The target is a mobilization protein from Prevotellaceae, or possibly one domain of it. The site is a largely helical surface, with greasy and aromatic side chains lying among charged ones, and the binder is an 86-residue minibinder that meets it with its second and third helices.

The target sequence: MMEARLQMEDLCRKIGFTVEQIGVLLTGKVLNFSGSLYSEEHRRKFNVENAEIKVFSDSTKPNQLFLYINRQPIIEWFKEQWNISKDRRTLNPKINKEEKI

The starting binder: SRKRRIIREQLAELREILRQLERLERRASGELRNLARRAISVLRTVISDVEDFLDSDDDSDADKDEMINMLAMAITVFRNVIPIIQ

Backbone model:
């Protein structure tokens, strides 16, 4: 659990949570808060605005936490960020290369 | 290059996480098994995409920096899934 908590802290810091918000997330309380998670540059990059963060436990595994970002499970949120990043890498270089003739 | 070596190290870490998730998925049931399956599916796509990236010689420094950042995020996300399923 300590290793997973540290990894979650790192993710939260990368998307712009404060130390206090990270502390609340790690204690397993349900949070709704609004506001910018990142600077405007980071919001464009990660498509995260006014994040709604919910942390709760499964009643059958009370020492485990679930994290939601913007009403998505964290895995679905990450998949979206991955595809956005992938599209930037694959489309822009290919377009530029196709213009070479 | 140093950045490509970092990416290879991150890829090896993701492969280890994938093996752990596959073991957990076999033991899990119900919603936890569904979570494991979803994590495995996304992680396999990430790994395949990183392998394709490393097989290409068309990477800029900016593309490598973006990949390093995204893989650090991937490692964090998928390591956090493991204790949720256990």
């Amino acid at each position: 659990m300590m290793e997973a908590r540290l990894q979650m802290e790192d993710l939260c810091r990368k998307i712009g949570f404060t130390v206090e918000q990270i502390g609340v997330l790690l204690t397993g309380k349900v949070l709704n808060f609004s506001g910018s998670l990142y600077s405007e540059e980071h919001r464009r990059k990660f498509n995260v605005e006014n994040a709604e963060i919910k942390v709760f436990s499964d009643s059958t595994k009370p020492n485990q936490l679930f994290l939601y970002i913007n009403r998505q499970p964290i895995i679905e949120w990450f998949k979206e960020q991955w595809n956005i990043s992938k599209d930037r890498r694959t489309l822009n270089p290919k377009i530029n290369k196709e213009e070479k003739i | 290059s140093r950045k490509r070596r970092i990416i290879r190290e991150q890829l090896a870490e993701l492969r280890e996480i994938l093996r752990q998730l596959e073991r957990l998925e076999r033991r899990a049931s119900g919603e936890l098994r569904n979570l494991a399956r979803r994590a495995i599916s996304v992680l396999r796509t990430v790994i395949s995409d990183v392998e394709d990236f490393l097989d290409s010689d068309d990477d800029s420094d900016a593309d490598k920096d973006e990949m390093i950042n995204m893989l650090a995020m991937a490692i964090t996300v998928f390591r956090n899934v493991i204790p949720i399923i256990q």

All the structures and binding effects here come from computation, not from measurement. Each mutant is compared with the parent sequence, meaning the best design up to that point.

Should the binder's L71T, N80F mutant bind worse than the starting design? No, it is predicted to bind better, and it becomes the parent sequence. N80 has no lasting partner, whereas the phenylalanine ring settles against the target's Q7, M8 and L11, and the binder's T76 and P83 also find contacts. T71 mostly gives up leucine's hold on the target's W82. Newly buried greasy surface is the likely gain, though the mutations are not tested separately.

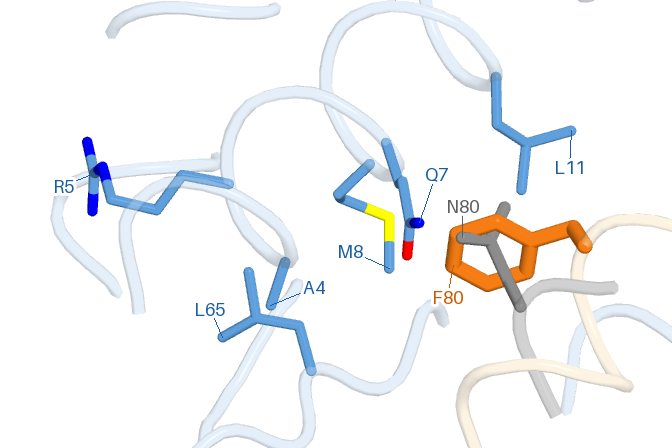
N80F near the target's Q7, M8 and L11, with the old side chain gray, the new one orange and target residues blue. Throughout, dashed lines are the polar contacts of just the one model drawn; some don't hold up in repeat predictions, and the text doesn't count them.

Do E31S and M73Q favour binding or disfavour it? They are predicted to disfavour it. Position 31 makes no steady contact either way. M73 lies against the target's H42, F46 and F78, and glutamine keeps only F46. A polar amide is probably a poor substitute for methionine among these rings.

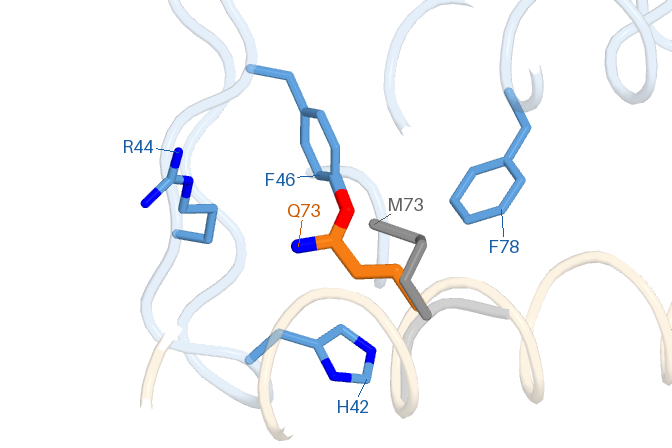
M73Q with the target's H42, F46 and F78.

If we swap in R38Q and D63A, does the binder hold on any differently? Yes, its modelled hold weakens. R38's salt bridge to the target's E76 gives way to a hydrogen bond and a contact with I75, while A63 hardly reaches the target's R89. The binder also shifts, taking F80 and P83 off the target's Q7. The lost charge pair may outweigh any relief from removing R38's positive charge near the target's K79.

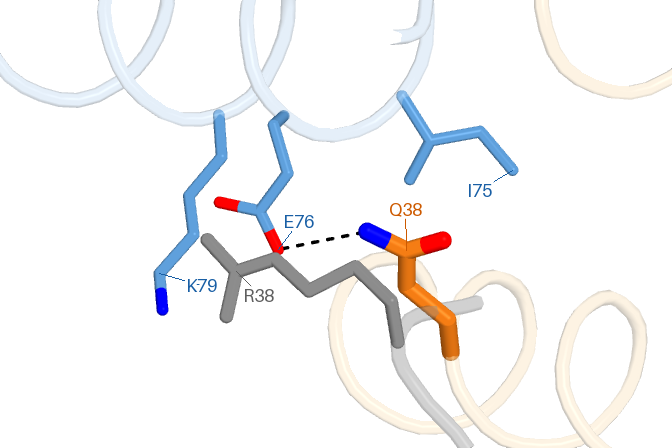
R38Q beside the target's I75, E76 and K79.

Would A39V, D63E and F80T leave the binder worse off than the parent sequence? Yes, predicted binding is far worse, with no reliable placement on the target. In the parent sequence, A39 touches the target's I75, D63 its R89, and F80 its Q7, M8 and L11. Threonine is too small to cover what the ring covers, which makes it a suspect, but the other mutations may contribute.

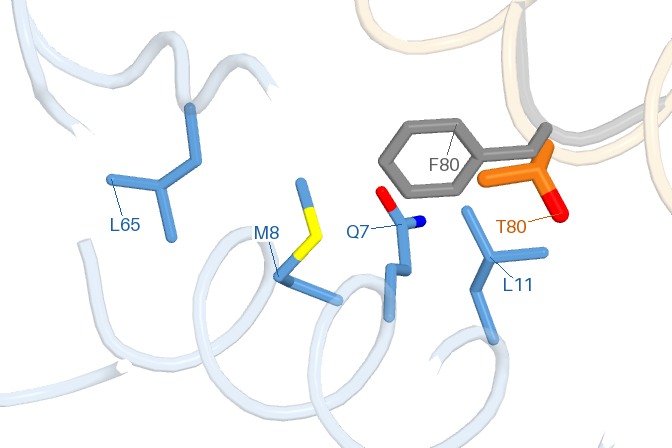
F80T laid onto the earlier pose, near the target's Q7, M8 and L11.

Does combining L35K, R38V and Q86T help or hurt? It hurts badly in the prediction. K35 reaches the target's F66, but V38 cannot form a salt bridge with E76, and T86 loses a faint touch on Q64. The binder's L32 and M67 lose contacts too. Again, removing arginine's charge at 38 accompanies a decline.

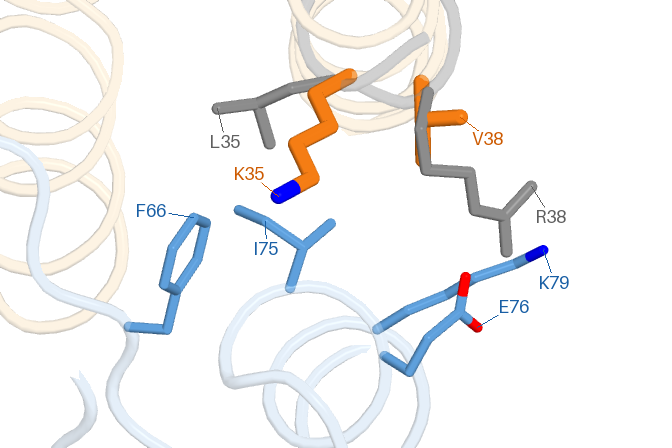
R38V and L35K with the target's F66, I75, E76 and K79.

With D49H and A74M, does the grip change? Yes, the computed grip is far weaker, and no trustworthy complex emerges. D49 normally hydrogen-bonds to the target's W82 and pairs with its K86, while little A74 sits against its F78. Histidine lacks the negative charge and methionine needs much more room, so either could be responsible.

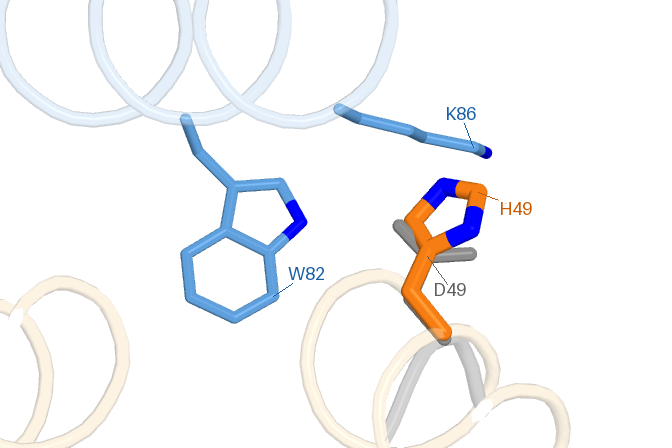
D49H laid onto the earlier pose, beside the target's W82 and K86.

Should we expect weaker binding from D63A, F80Y and I84V? No, predicted binding is far better, and this mutant becomes the parent sequence. Y80 keeps the ring's contacts, adds the target's I74, and hydrogen-bonds to the backbone of its L65 and L67. V84 stays against the target's F66, its backbone hydrogen bond moving from Q64 to K61. The binder's E31, L32 and L35 gain contacts with the target's F56, D58 and F66 respectively.

A63 only grazes the target's R89, and D63A has already appeared in a losing mutant. Tyrosine's hydroxyl, which can anchor the ring to exposed backbone, is the more appealing explanation, though it is not isolated.

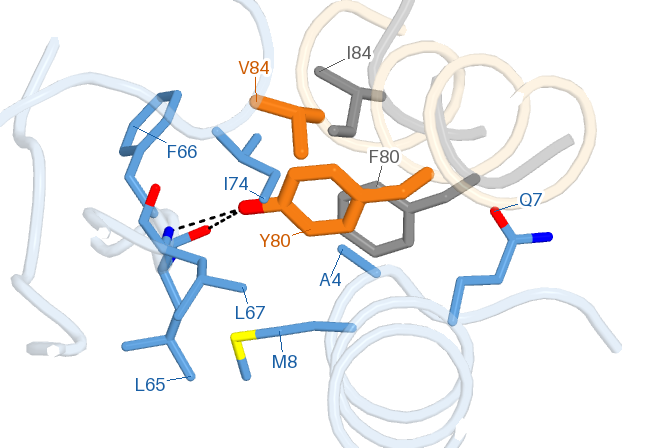
F80Y and I84V among the target's Q7, M8, L65, F66, L67 and I74.

Are S29N and R38K good or bad for binding? Very bad, by prediction. K38 preserves the salt bridge to the target's E76, and N29 loses only a glancing contact with its D58. Yet the binder moves, pulling E31 and L32 off the target's F56 and D58. The local contacts don't explain so large a drop, but keeping the charge at 38 is evidently no guarantee.

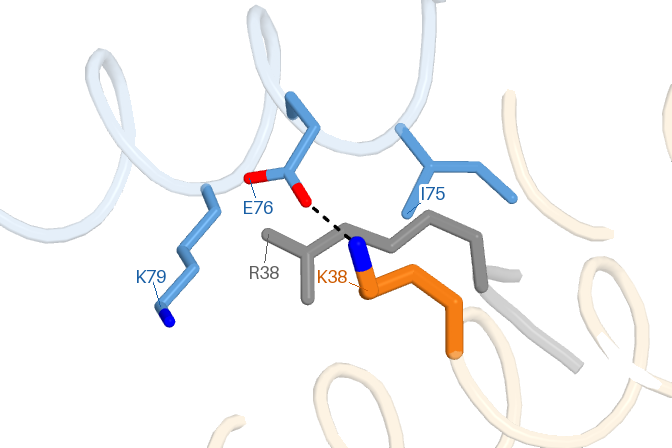
R38K with the target's I75, E76 and K79.

If E66W and Y80I go in, does the binder hold differently? Yes, it is expected to hold far less well, and its position becomes uncertain. E66 had a salt bridge to the target's R44 and a hydrogen bond to S85, and tryptophan has no carboxylate to offer them. Isoleucine at 80 has neither ring nor hydroxyl. Both mutations remove useful-looking chemistry, so the blame can't be assigned.

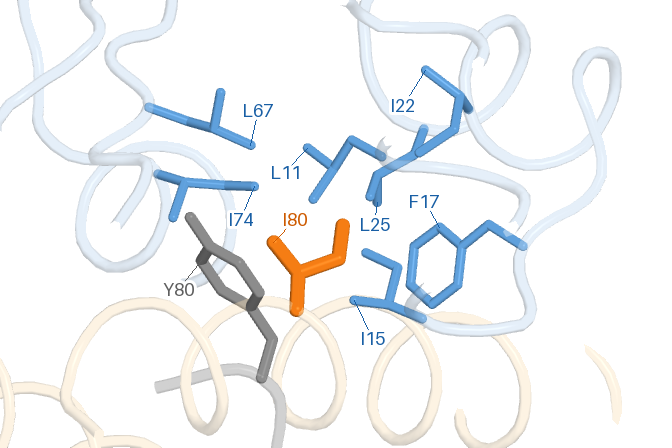
Y80I with the target's L11, I15, L67 and I74.

Is the M70L, M73I mutant likely to bind worse than the parent sequence? Yes, far worse in the model. M70 spans the target's R44, F46, Q81, W82 and S85, and leucine retains only W82. I73 stays with the target's F46 and F78 but trades K14 and I15 for H42 and R44. Contacts from the binder's second helix fall away too. All these side chains are greasy, so shape probably matters.

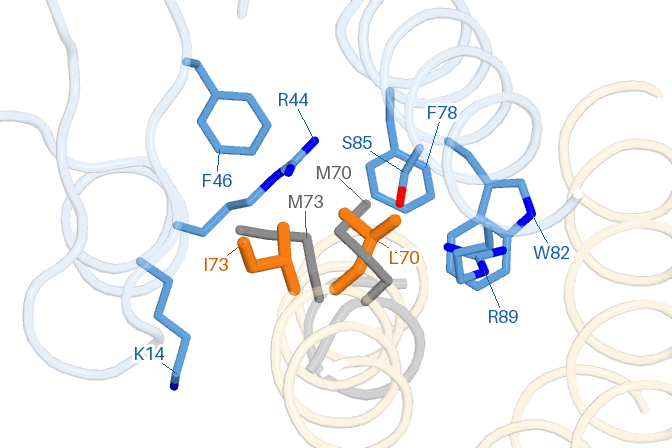
M73I and M70L among the target's K14, R44, F46, F78 and W82.

Do F78L and R79F work for binding or against it? Strongly against, says the prediction, which offers no dependable pose. The binder's F78 rests on the target's own F78, while R79 just brushes its Q7. Losing the ring-to-ring contact could be costly, as could trading a charge for a greasy ring at the interface's edge.

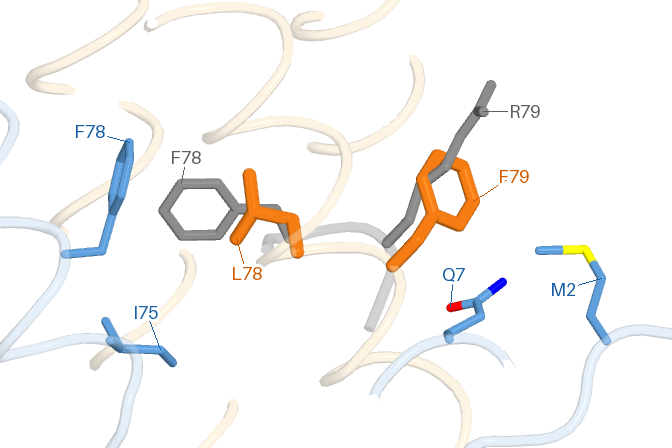
R79F and F78L laid onto the earlier pose, near the target's Q7, I75 and F78.

Does swapping in E31S and V77I alter the hold? Yes, the predicted hold is far poorer. E31 now has a contact to lose, with the target's F56, and serine loses it. I77 adds the target's I74 to valine's contact with F78, but the binder shifts and L32, L35 and P83 lose contacts. The extra bulk may nudge the helix out of place, or losing E31 may loosen the second helix.

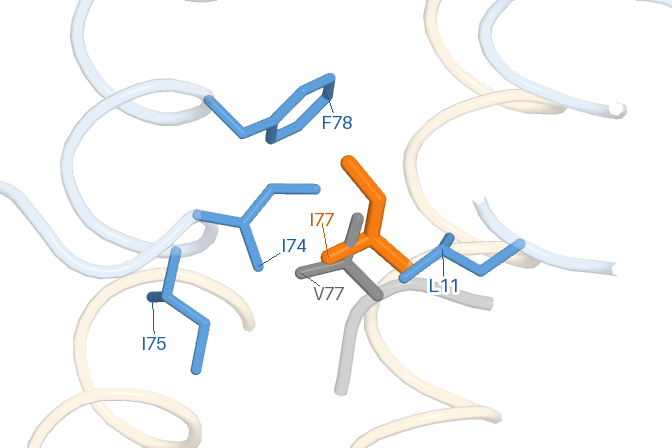
V77I beside the target's I74, I75 and F78.

Should L32H and E66S bind worse than the parent sequence? Yes, the computed result is far worse. L32 nestles among the target's F56, D58 and K61, none of which histidine holds. S66 keeps the hydrogen bond to the target's S85 but loses the R44 salt bridge and the R89 contact. A greasy anchor and a charge pair disappear together, and both plausibly matter.

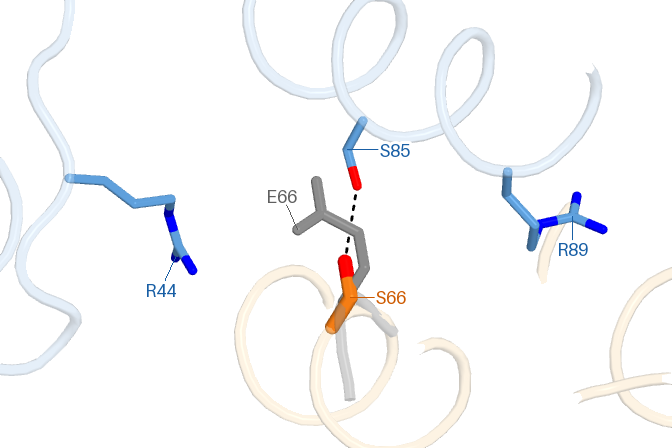
E66S with the target's R44, S85 and R89.

Do N69S and M70I favour binding or disfavour it? They are predicted to favour it, and this mutant becomes the parent sequence. N69 simply leans on the target's H42, whereas serine hydrogen-bonds to its backbone. I70 gives up the target's F46 and Q81, keeps R44, W82 and S85, and adds F78. The binder's I85 gains a backbone hydrogen bond to the target's K61. Isoleucine seems to fit where leucine did not, although each came with a different companion mutation.

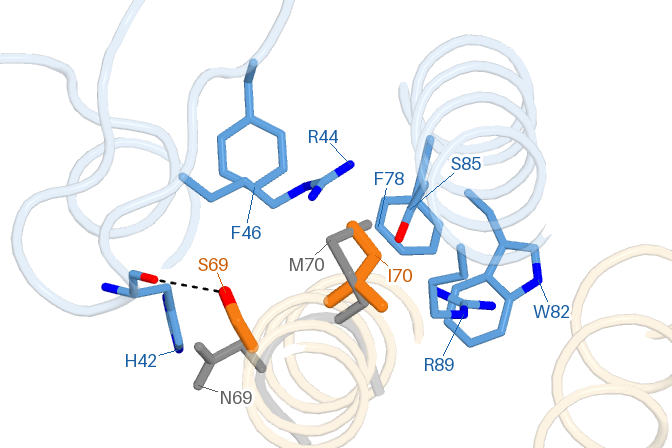
M70I and N69S among the target's H42, R44, F78, W82 and S85.

With E31D, L32M and T71L, is the grip any different? Yes, it is modelled as far weaker. The binder's E31 and L32 both lie against the target's F56 and D58 and make backbone hydrogen bonds to D58. D31 and M32 lose all of that. Restoring leucine at 71 recovers contact with the target's W82, but apparently too little to compensate.

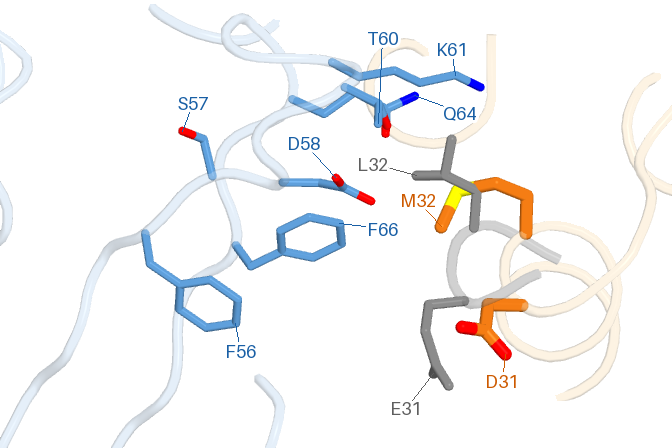
L32M and E31D near the target's F56, D58, K61 and Q64.

Would D49E and E66Q weaken binding relative to the parent sequence? Yes, greatly, in the prediction. E49 still hydrogen-bonds to the target's W82 and pairs with K86. Neutral Q66, however, loses salt bridges to the target's R44 and R88 along with the hydrogen bond to S85, and the binder shifts away from the target's D58. The missing charge is the likelier cause, though the longer side chain at 49 may contribute.

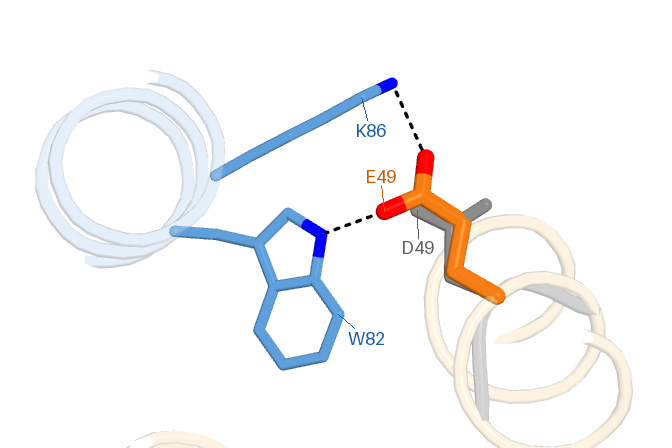
D49E beside the target's W82 and K86, with the old binder laid onto the new pose.

Do D49F and V84L help binding or hinder it? They are predicted to hinder it severely, leaving no credible arrangement of the complex. Phenylalanine cannot supply D49's hydrogen bond to the target's W82 or its salt bridge to K86. Leucine is bulkier than V84 and might crowd the target's F66, though without a reliable structure this is conjecture.

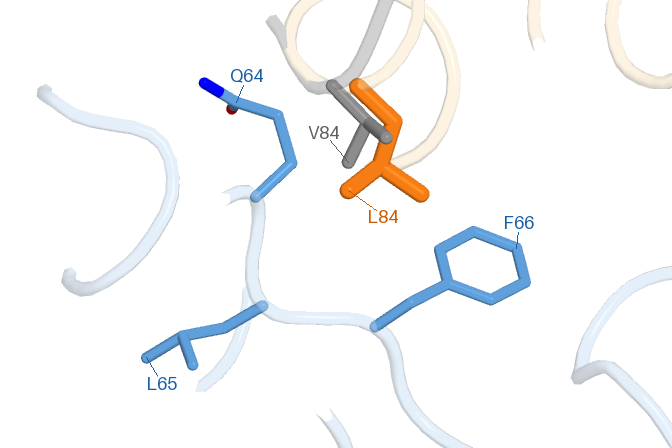
V84L laid onto the earlier pose, near the target's Q64, L65 and F66.

The best design overall is the N69S, M70I mutant, which differs from the start by D63A, N69S, M70I, L71T, N80Y and I84V. It has a confidently modelled interface and far better predicted binding than the starting design.

Its sequence: SRKRRIIREQLAELREILRQLERLERRASGELRNLARRAISVLRTVISDVEDFLDSDDDSDAAKDEMISITAMAITVFRYVIPVIQ

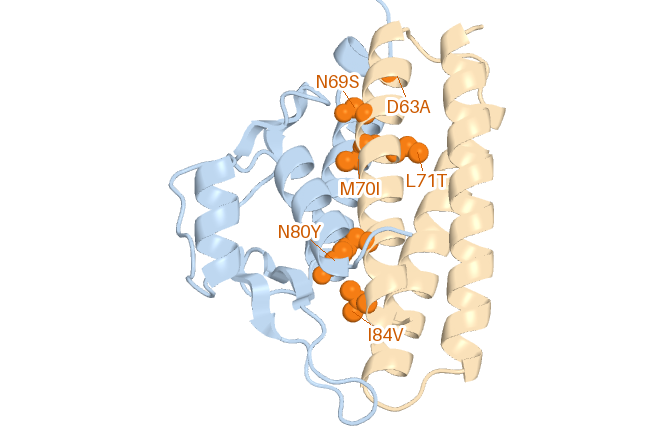
The final complex, with the target pale blue, the binder pale orange and side chains that differ from the start shown as orange spheres.

So what does this target want? The predictions favour a closely fitted greasy core, with the binder's I70, M73, A74, V77 and F78 gathered around the target's F78. They favour an aromatic ring at binder position 80 against the target's Q7, M8 and L11, ideally tyrosine, which also bonds to the backbone of L65. Nearby, the binder's E31 and L32 hold the target's F56 and D58, and its V84 covers F66.

Around that core, the predictions favour matched polar groups: the binder's D49 for the target's W82 and K86, E66 for R44 and R88, R38 for E76, and a small serine at 69 for the backbone of H42.

They argue against neutralizing those charges, removing the ring at 80, making 32 or 73 polar, or adding bulk at 74 and 77. Even conservative swaps such as R38K and E31D appear in much poorer mutants. Because the mutations always come in groups, each single-position preference remains an inference.